The target is the glycine cleavage system H protein from Candidatus Firestonebacteria, a small protein of the family that carries a lipoyl group between the enzymes that break down glycine. The site is a patch of strand, loop and helix where valines and a tyrosine lie among acidic side chains.

The target sequence is: MFPEELKYTKSHEYVKAEGNSAVFGVSQYAVDQVKDIVYVELPKIGQELRAGSPFGSLESVKAVFELIAPASGKVTAVNEVINSSPEAVSKSPYAEGWMVKVELSNPAELEKLMNSSDYQKYIESEGHH

The starting design, a minibinder of 89 residues, is: SPPYRYVPKGELREFKREVEEIRREVERVESEEEREELRERLSELERRIAPYEKGREVPREEEEKYGDPKELQRIANWIKVLKKILEEQ

Here is the predicted structure of the unmutated complex.
Amino acid sequence: MFPEELKYTKSHEYVKAEGNSAVFGVSQYAVDQVKDIVYVELPKIGQELRAGSPFGSLESVKAVFELIAPASGKVTAVNEVINSSPEAVSKSPYAEGWMVKVELSNPAELEKLMNSSDYQKYIESEGHH
Amino acid sequence: SPPYRYVPKGELREFKREVEEIRREVERVESEEEREELRERLSELERRIAPYEKGREVPREEEEKYGDPKELQRIANWIKVLKKILEEQ
Repeated sequence: MFPEELKYTKSHEYVKAEGNSAVFGVSQYAVDQVKDIVYVELPKIGQELRAGSPFGSLESVKAVFELIAPASGKVTAVNEVINSSPEAVSKSPYAEGWMVKVELSNPAELEKLMNSSDYQKYIESEGHH
Repeated sequence: SPPYRYVPKGELREFKREVEEIRREVERVESEEEREELRERLSELERRIAPYEKGREVPREEEEKYGDPKELQRIANWIKVLKKILEEQ
């Protein structure tokens, strides 16, 4: 449900680190809360992202949610087919539902993020009320 | 915003057909609460399509000059999601 090799944010984005690069997407918990996704607005290749700032948005039939960058870096790839089949975000958030790849400018920022165990504790405490 | 929004010739016809089908199915939903919610979602979809009904159709080779491909994809996805929700009723 929440892969152990990933890092997670309080706004429910994940990071998969791959050397000096990373993949961003949204966690299974975010997918379950948003439902019925119609569009994903993603940044342009070459765009500089800053940790804690929006990098895109996730639109459902009911609302629009900001996507918050978990770490700083330059966008090197975006999922070009995500809007042809946005249900991939719901069905496979960690695989086909990936969103952006970045070259990290400050890999140490990943140390501030939650691992899977801490993330599970975080969402359990959030879900109690 | 730009004065014209164009849709490729086949897509406008398909959008209109799908919206008409969705409208008929929304009226068959038994739950009054769900029916009203779906009517609201359909009205929003219709508002997103309306600008294209006033424009002209363009060949696909020219669509990037006159249409907003992101908005067209968003409309297509809205239709797909509403149909899926109705099938689950």

Every structure here is computed, and every gain, loss or lack of change is likewise an estimate, not a measurement.

On the target, strands supply V38, Y39, E59 and S60, loops supply D36, I37 and V61, and a helical stretch supplies N83, S84 and P86. The binder meets this surface mainly through K70, Q73, R74, N77, W78 and V81 of its third helix. From its second helix, E37 and R48 form salt bridges with target K62 and E59 respectively, and R41 hydrogen-bonds to the backbone of target V61. Each round makes a replacement in the incumbent, the best design so far, and is judged against it.

What happens when N77R puts a long, charged side chain in the binder's third helix? The replacement is predicted to be severely damaging. Binder N77 hydrogen-bonds to the backbone of target V38 and N83 while resting against V38 and P86. With arginine, the binder cannot be placed reliably on the target. A short amide probably fits this spot in a way that a much longer side chain cannot.

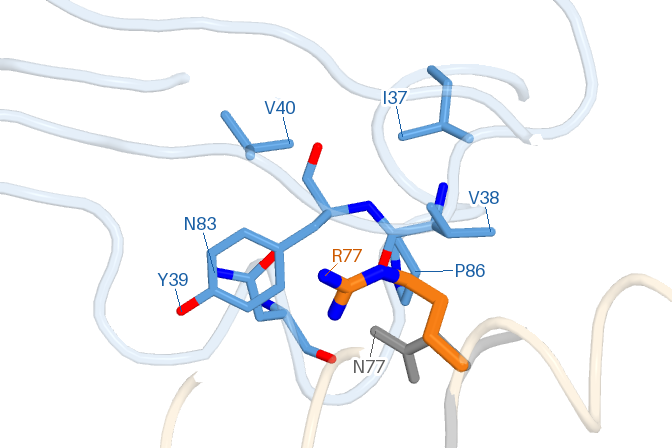
N77R laid onto the earlier design's pose, with the old side chain in gray, the new one in orange and target residues, including V38, N83 and P86, in blue. Only one of the repeated predictions is pictured each time, with dashes for its possible hydrogen bonds; some don't hold up in repeat predictions, and the text doesn't count them.

How does K70L, earlier in the same helix, fare? It underperforms in silico. The lysine lies against target Y39 and forms a salt bridge with target E41, whereas leucine keeps only the tyrosine contact. Binder Q73 also loses touch with Y39, and binder R74 loses its own bridge to E41. A purely hydrophobic side chain seems a poorer match for a ring with an acid beside it.

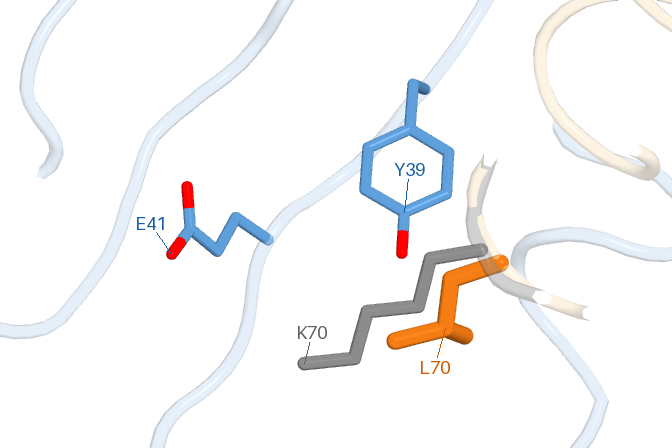
K70L beside target Y39 and E41.

What about an aromatic ring at that position, K70Y? The calculation disfavors it too. Tyrosine touches target Y39 but cannot form the salt bridge to E41, and binder Q73 and R74 lose the same contacts as before. That two different uncharged side chains behave alike suggests that lysine's charge matters here.

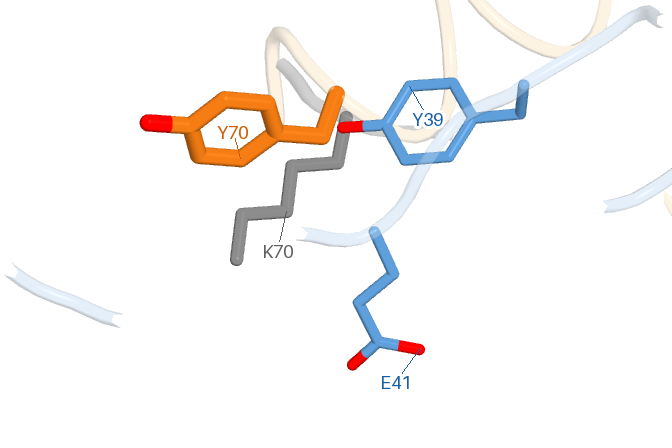
K70Y with target Y39 and E41.

What does R74Y, a turn further along the third helix, do? It is predicted to impair binding. The arginine lies against target Y39 and E59 and pairs with the charges of both E41 and E59. Tyrosine touches V38, Y39 and E59 and hydrogen-bonds to E59. Elsewhere, binder K84 gains a salt bridge to target D36, while binder R48 loses its bridge to E59. The new contacts apparently do not repay the lost charge pairs.

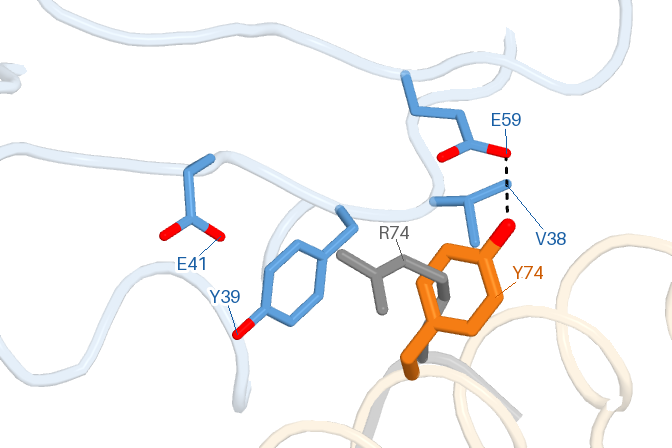
R74Y among target V38, Y39, E41 and E59.

Does K80R, which exchanges one positive side chain for another in the third helix, matter? It is predicted to be tolerated, with essentially no change. Lysine only grazes target S84, whereas arginine reaches target E87 and forms a salt bridge. Such a pair may be worth little at the rim of an interface, where water competes for both charges. The replacement is not kept.

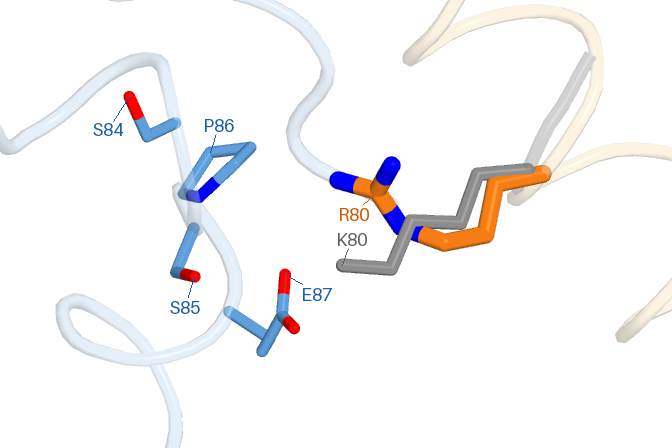
K80R near target S84, S85, P86 and E87.

What follows when Q73E turns an amide of the third helix into an acid? The variant underperforms the incumbent in silico. Glutamine contacts target Y39 and N83 and hydrogen-bonds to the N83 backbone. Glutamate still touches N83, but loses the hydrogen bond and the tyrosine contact. The two side chains are similar in shape, so the likely causes are the missing hydrogen-bond donor and the added negative charge.

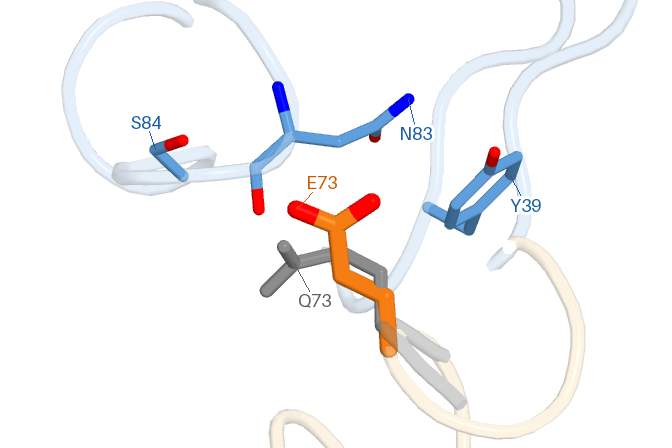
Q73E with target Y39, N83 and S84.

How does the shorter acid, Q73D, compare with the incumbent? It is also predicted to be harmful. Aspartate keeps a contact with target N83, with no backbone hydrogen bond and no contact with Y39. Like glutamate, it has no side-chain donor to offer, which plausibly explains the shared result.

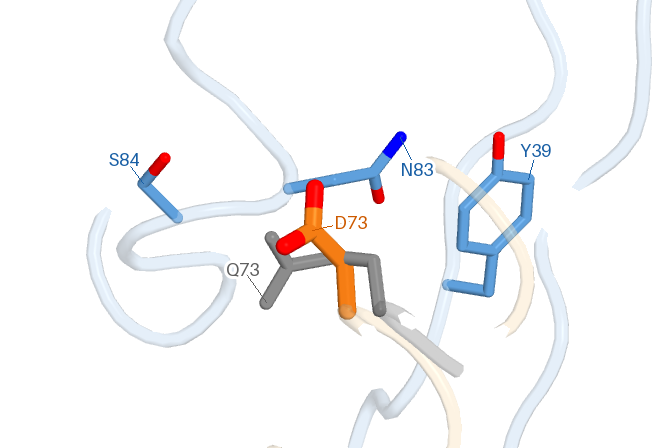
Q73D beside target Y39, N83 and S84.

And the opposite charge, Q73R? This replacement is disfavored by the calculation. No dependable arrangement of the complex emerges, so there are no new contacts to set against glutamine's hold on target Y39 and N83. Arginine can donate hydrogen bonds, so a donor alone seems insufficient, and the position appears to prefer glutamine's size and neutrality as well.

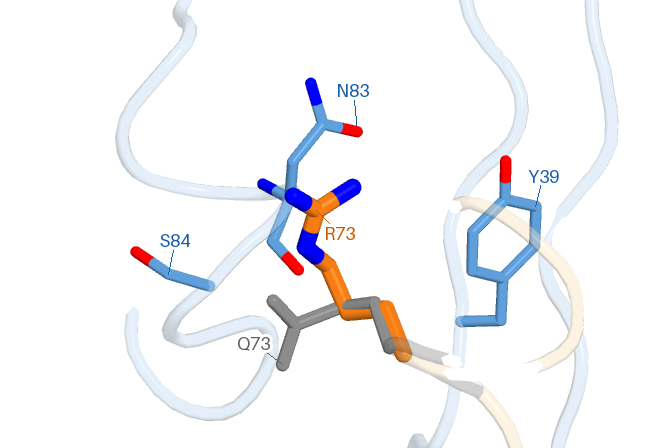
Q73R shown with target Y39, N83 and S84.

What is the effect of R74Q, which leaves that position polar but uncharged? It is predicted to impair binding. Glutamine cannot reproduce arginine's salt bridges to target E41 and E59, and the modelled complex is too uncertain to show what it does instead. Together with R74Y, this points to a preference for a long, positive side chain.

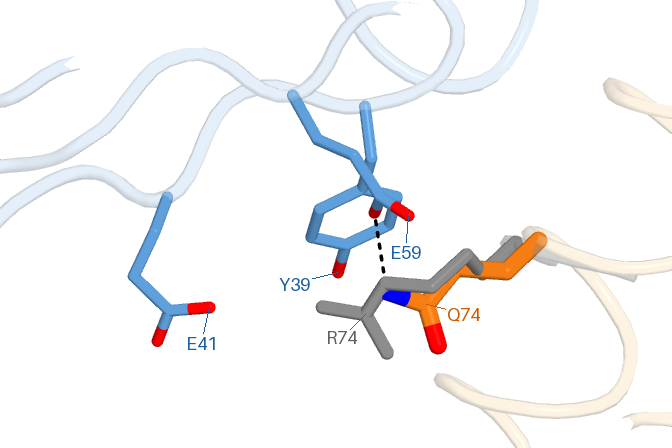
R74Q with target Y39, E41 and E59.

How does the binder respond to N77P? The calculation strongly disfavors it, and yields no trustworthy placement on the target. Proline lacks the amide that bonds to the backbone of target V38 and N83, and it also tends to distort a helix. Since arginine fares very badly here too, loss of asparagine's close fit is a plausible common cause. The starting design remains the incumbent.

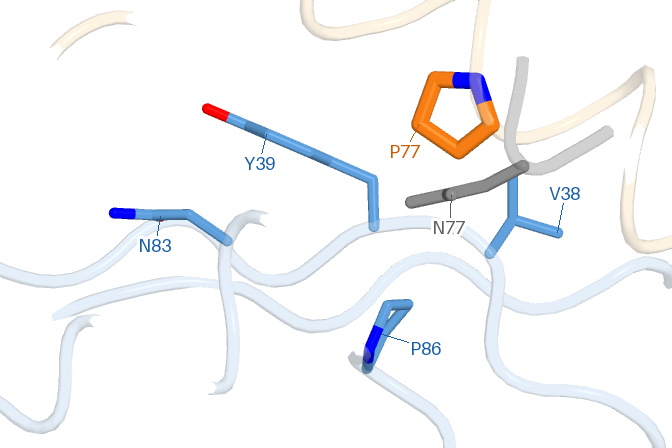
N77P among target V38, Y39, N83 and P86.

What comes of E40R, a charge reversal in the binder's second helix? It outperforms the incumbent in silico by a wide margin and takes its place. Neither side chain makes a lasting contact with the target, but the interface shifts elsewhere. Binder W78 now lies against target E59 and hydrogen-bonds to it, and binder K84 pairs with target D36. The salt bridges from binder R48 to target E59 and from binder R74 to target E41 disappear, as does the contact of binder K70 with target Y39. The reversal may suit the acidic site from a distance or help the third helix settle differently, but no direct contact explains the gain.

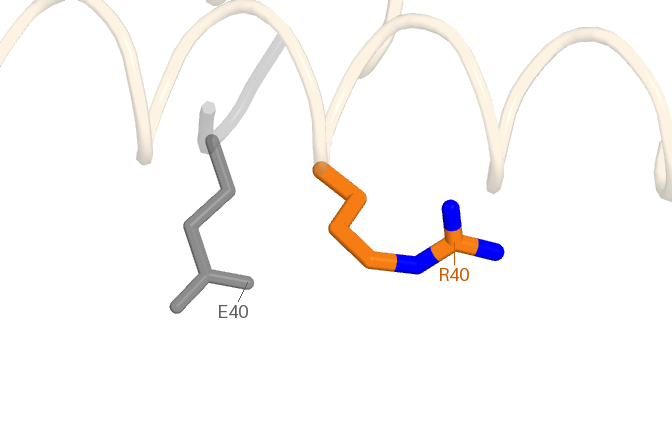
E40R with the old binder laid onto the new pose and no target residue near enough to draw.

What does the same reversal do in a binder loop, when E64R is added to the new incumbent? It is predicted to be very harmful. Position 64 has no stable contact with the target before or after. Binder K70 regains target Y39, binder R74 regains target E41, and binder R41 rests against target V61, but W78 loses both its packing and its hydrogen bond with target E59. That loss may contribute, and extra positive charge is evidently no general recipe.

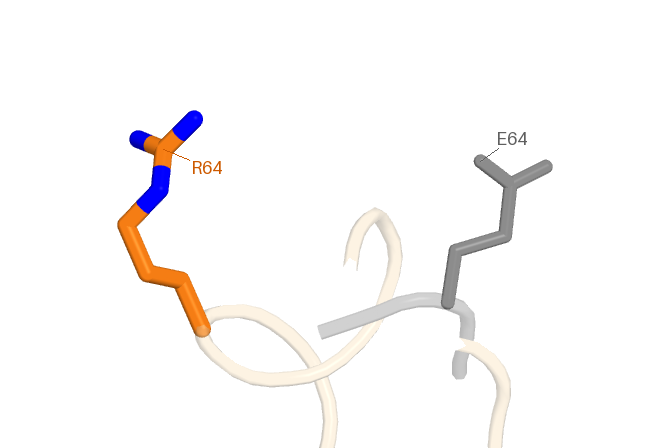
E64R with the old binder laid onto the new pose, too far from the target for any of its residues to appear.

How does R74Y fare now that E40R is present? It again underperforms in silico. Tyrosine preserves the contacts with target Y39 and E59, but offers E59 a hydrogen bond in place of a salt bridge, and binder W78 loses its hold on E59. Binder R41 gains a hydrogen bond to the target V61 backbone and binder K80 a bridge to target E87, while binder E88 comes close to the like charge of target D36. In both backgrounds, arginine seems the better partner for E59.

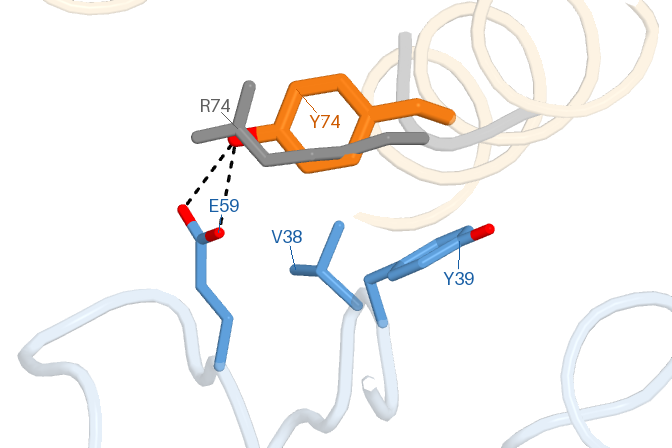
R74Y beside target V38, Y39 and E59.

What happens when R39L places a hydrophobic side chain in the second helix? Binding is predicted to be greatly impaired. Neither residue engages the target steadily. Elsewhere, binder R41, R48 and K70 pick up contacts with target V61, E59 and Y39 respectively, while W78 no longer lies against target E59 and K84 loses its bridge to target D36. This partly undoes the shift seen with E40R, though the contacts do not reveal why.

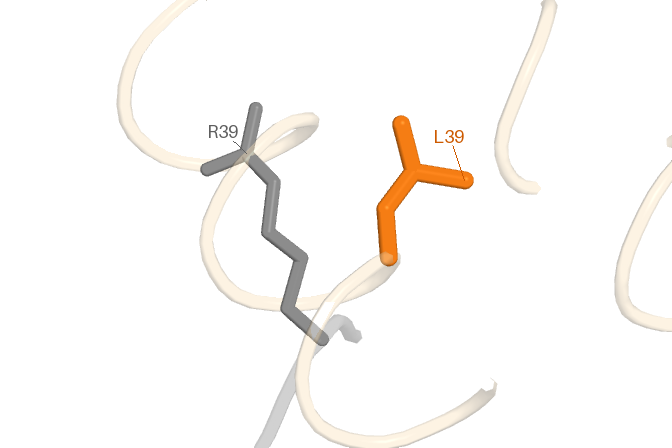
R39L with the old binder laid onto the new pose and no target residue within drawing range.

Does P3E, in the loop at the binder's amino terminus, make a difference? It is predicted to be harmless, leaving the design about level with the incumbent. Neither proline nor glutamate holds a contact with the target, which fits the neutral result. The replacement is not carried forward.

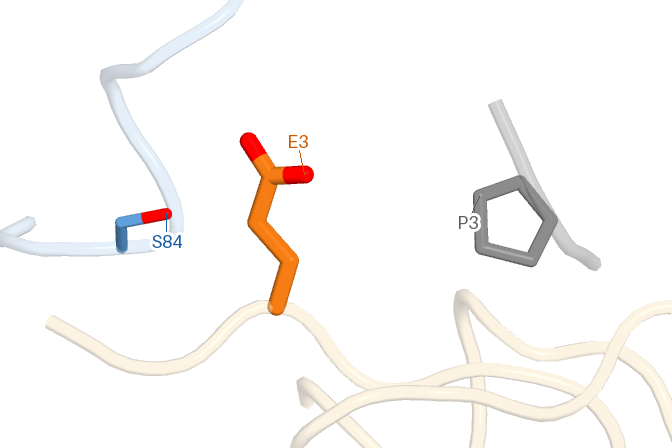
P3E with the old binder laid onto the new pose, shown with target S84.

What about P8S, which replaces another loop proline in the binder? It is predicted to improve binding, and it is kept. Neither side chain has a persistent contact with the target. Serine might let the loop adopt a more comfortable shape, but the contacts leave the gain unexplained.

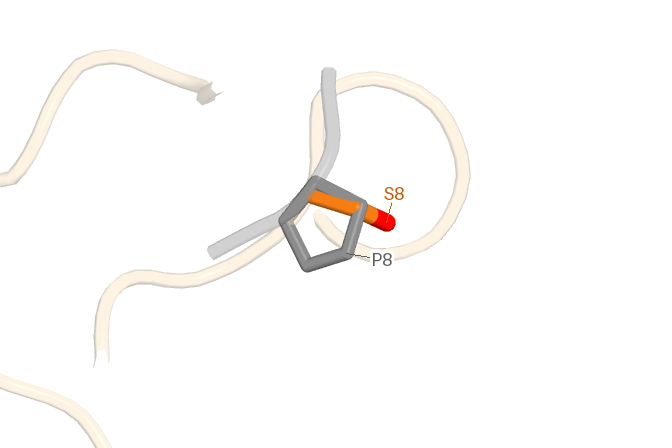
P8S, with no target residue close enough to show.

The best design overall is E40R+P8S, which far outperforms the starting design in silico and has a confidently predicted interface. Its sequence is: SPPYRYVSKGELREFKREVEEIRREVERVESEEEREELRRRLSELERRIAPYEKGREVPREEEEKYGDPKELQRIANWIKVLKKILEEQ

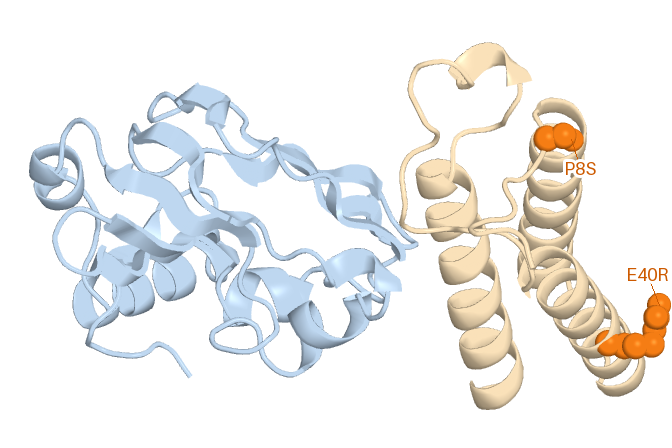
The whole final complex, with the target in pale blue, the binder in pale orange and the side chains of E40R+P8S as orange spheres.

The predictions favor a binder whose third helix carries the interface. They call for neutral amides at Q73 and N77, where glutamine bonds to the backbone of target N83 and asparagine to that of V38 and N83. Binder W78, V81 and I85 provide hydrophobic cover for the patch formed by target V38 and V61, and W78 also hydrogen-bonds to target E59. Positive side chains meet the neighboring acids, binder R74 pairing with target E59 while lying against Y39, and binder K84 pairing with target D36. Away from direct contact, the calculation favors serine at binder position 8, arginine at 39 and 40, and glutamate at 64.

The predictions argue against arginine or proline at binder position 77, either charge at 73, and removal of the positive charge at 74 or, at least in the starting design, at 70. They also caution against assuming that another salt bridge or more positive charge will help, since the computed effect of a new arginine ranges from a large gain to a large loss depending on where it sits.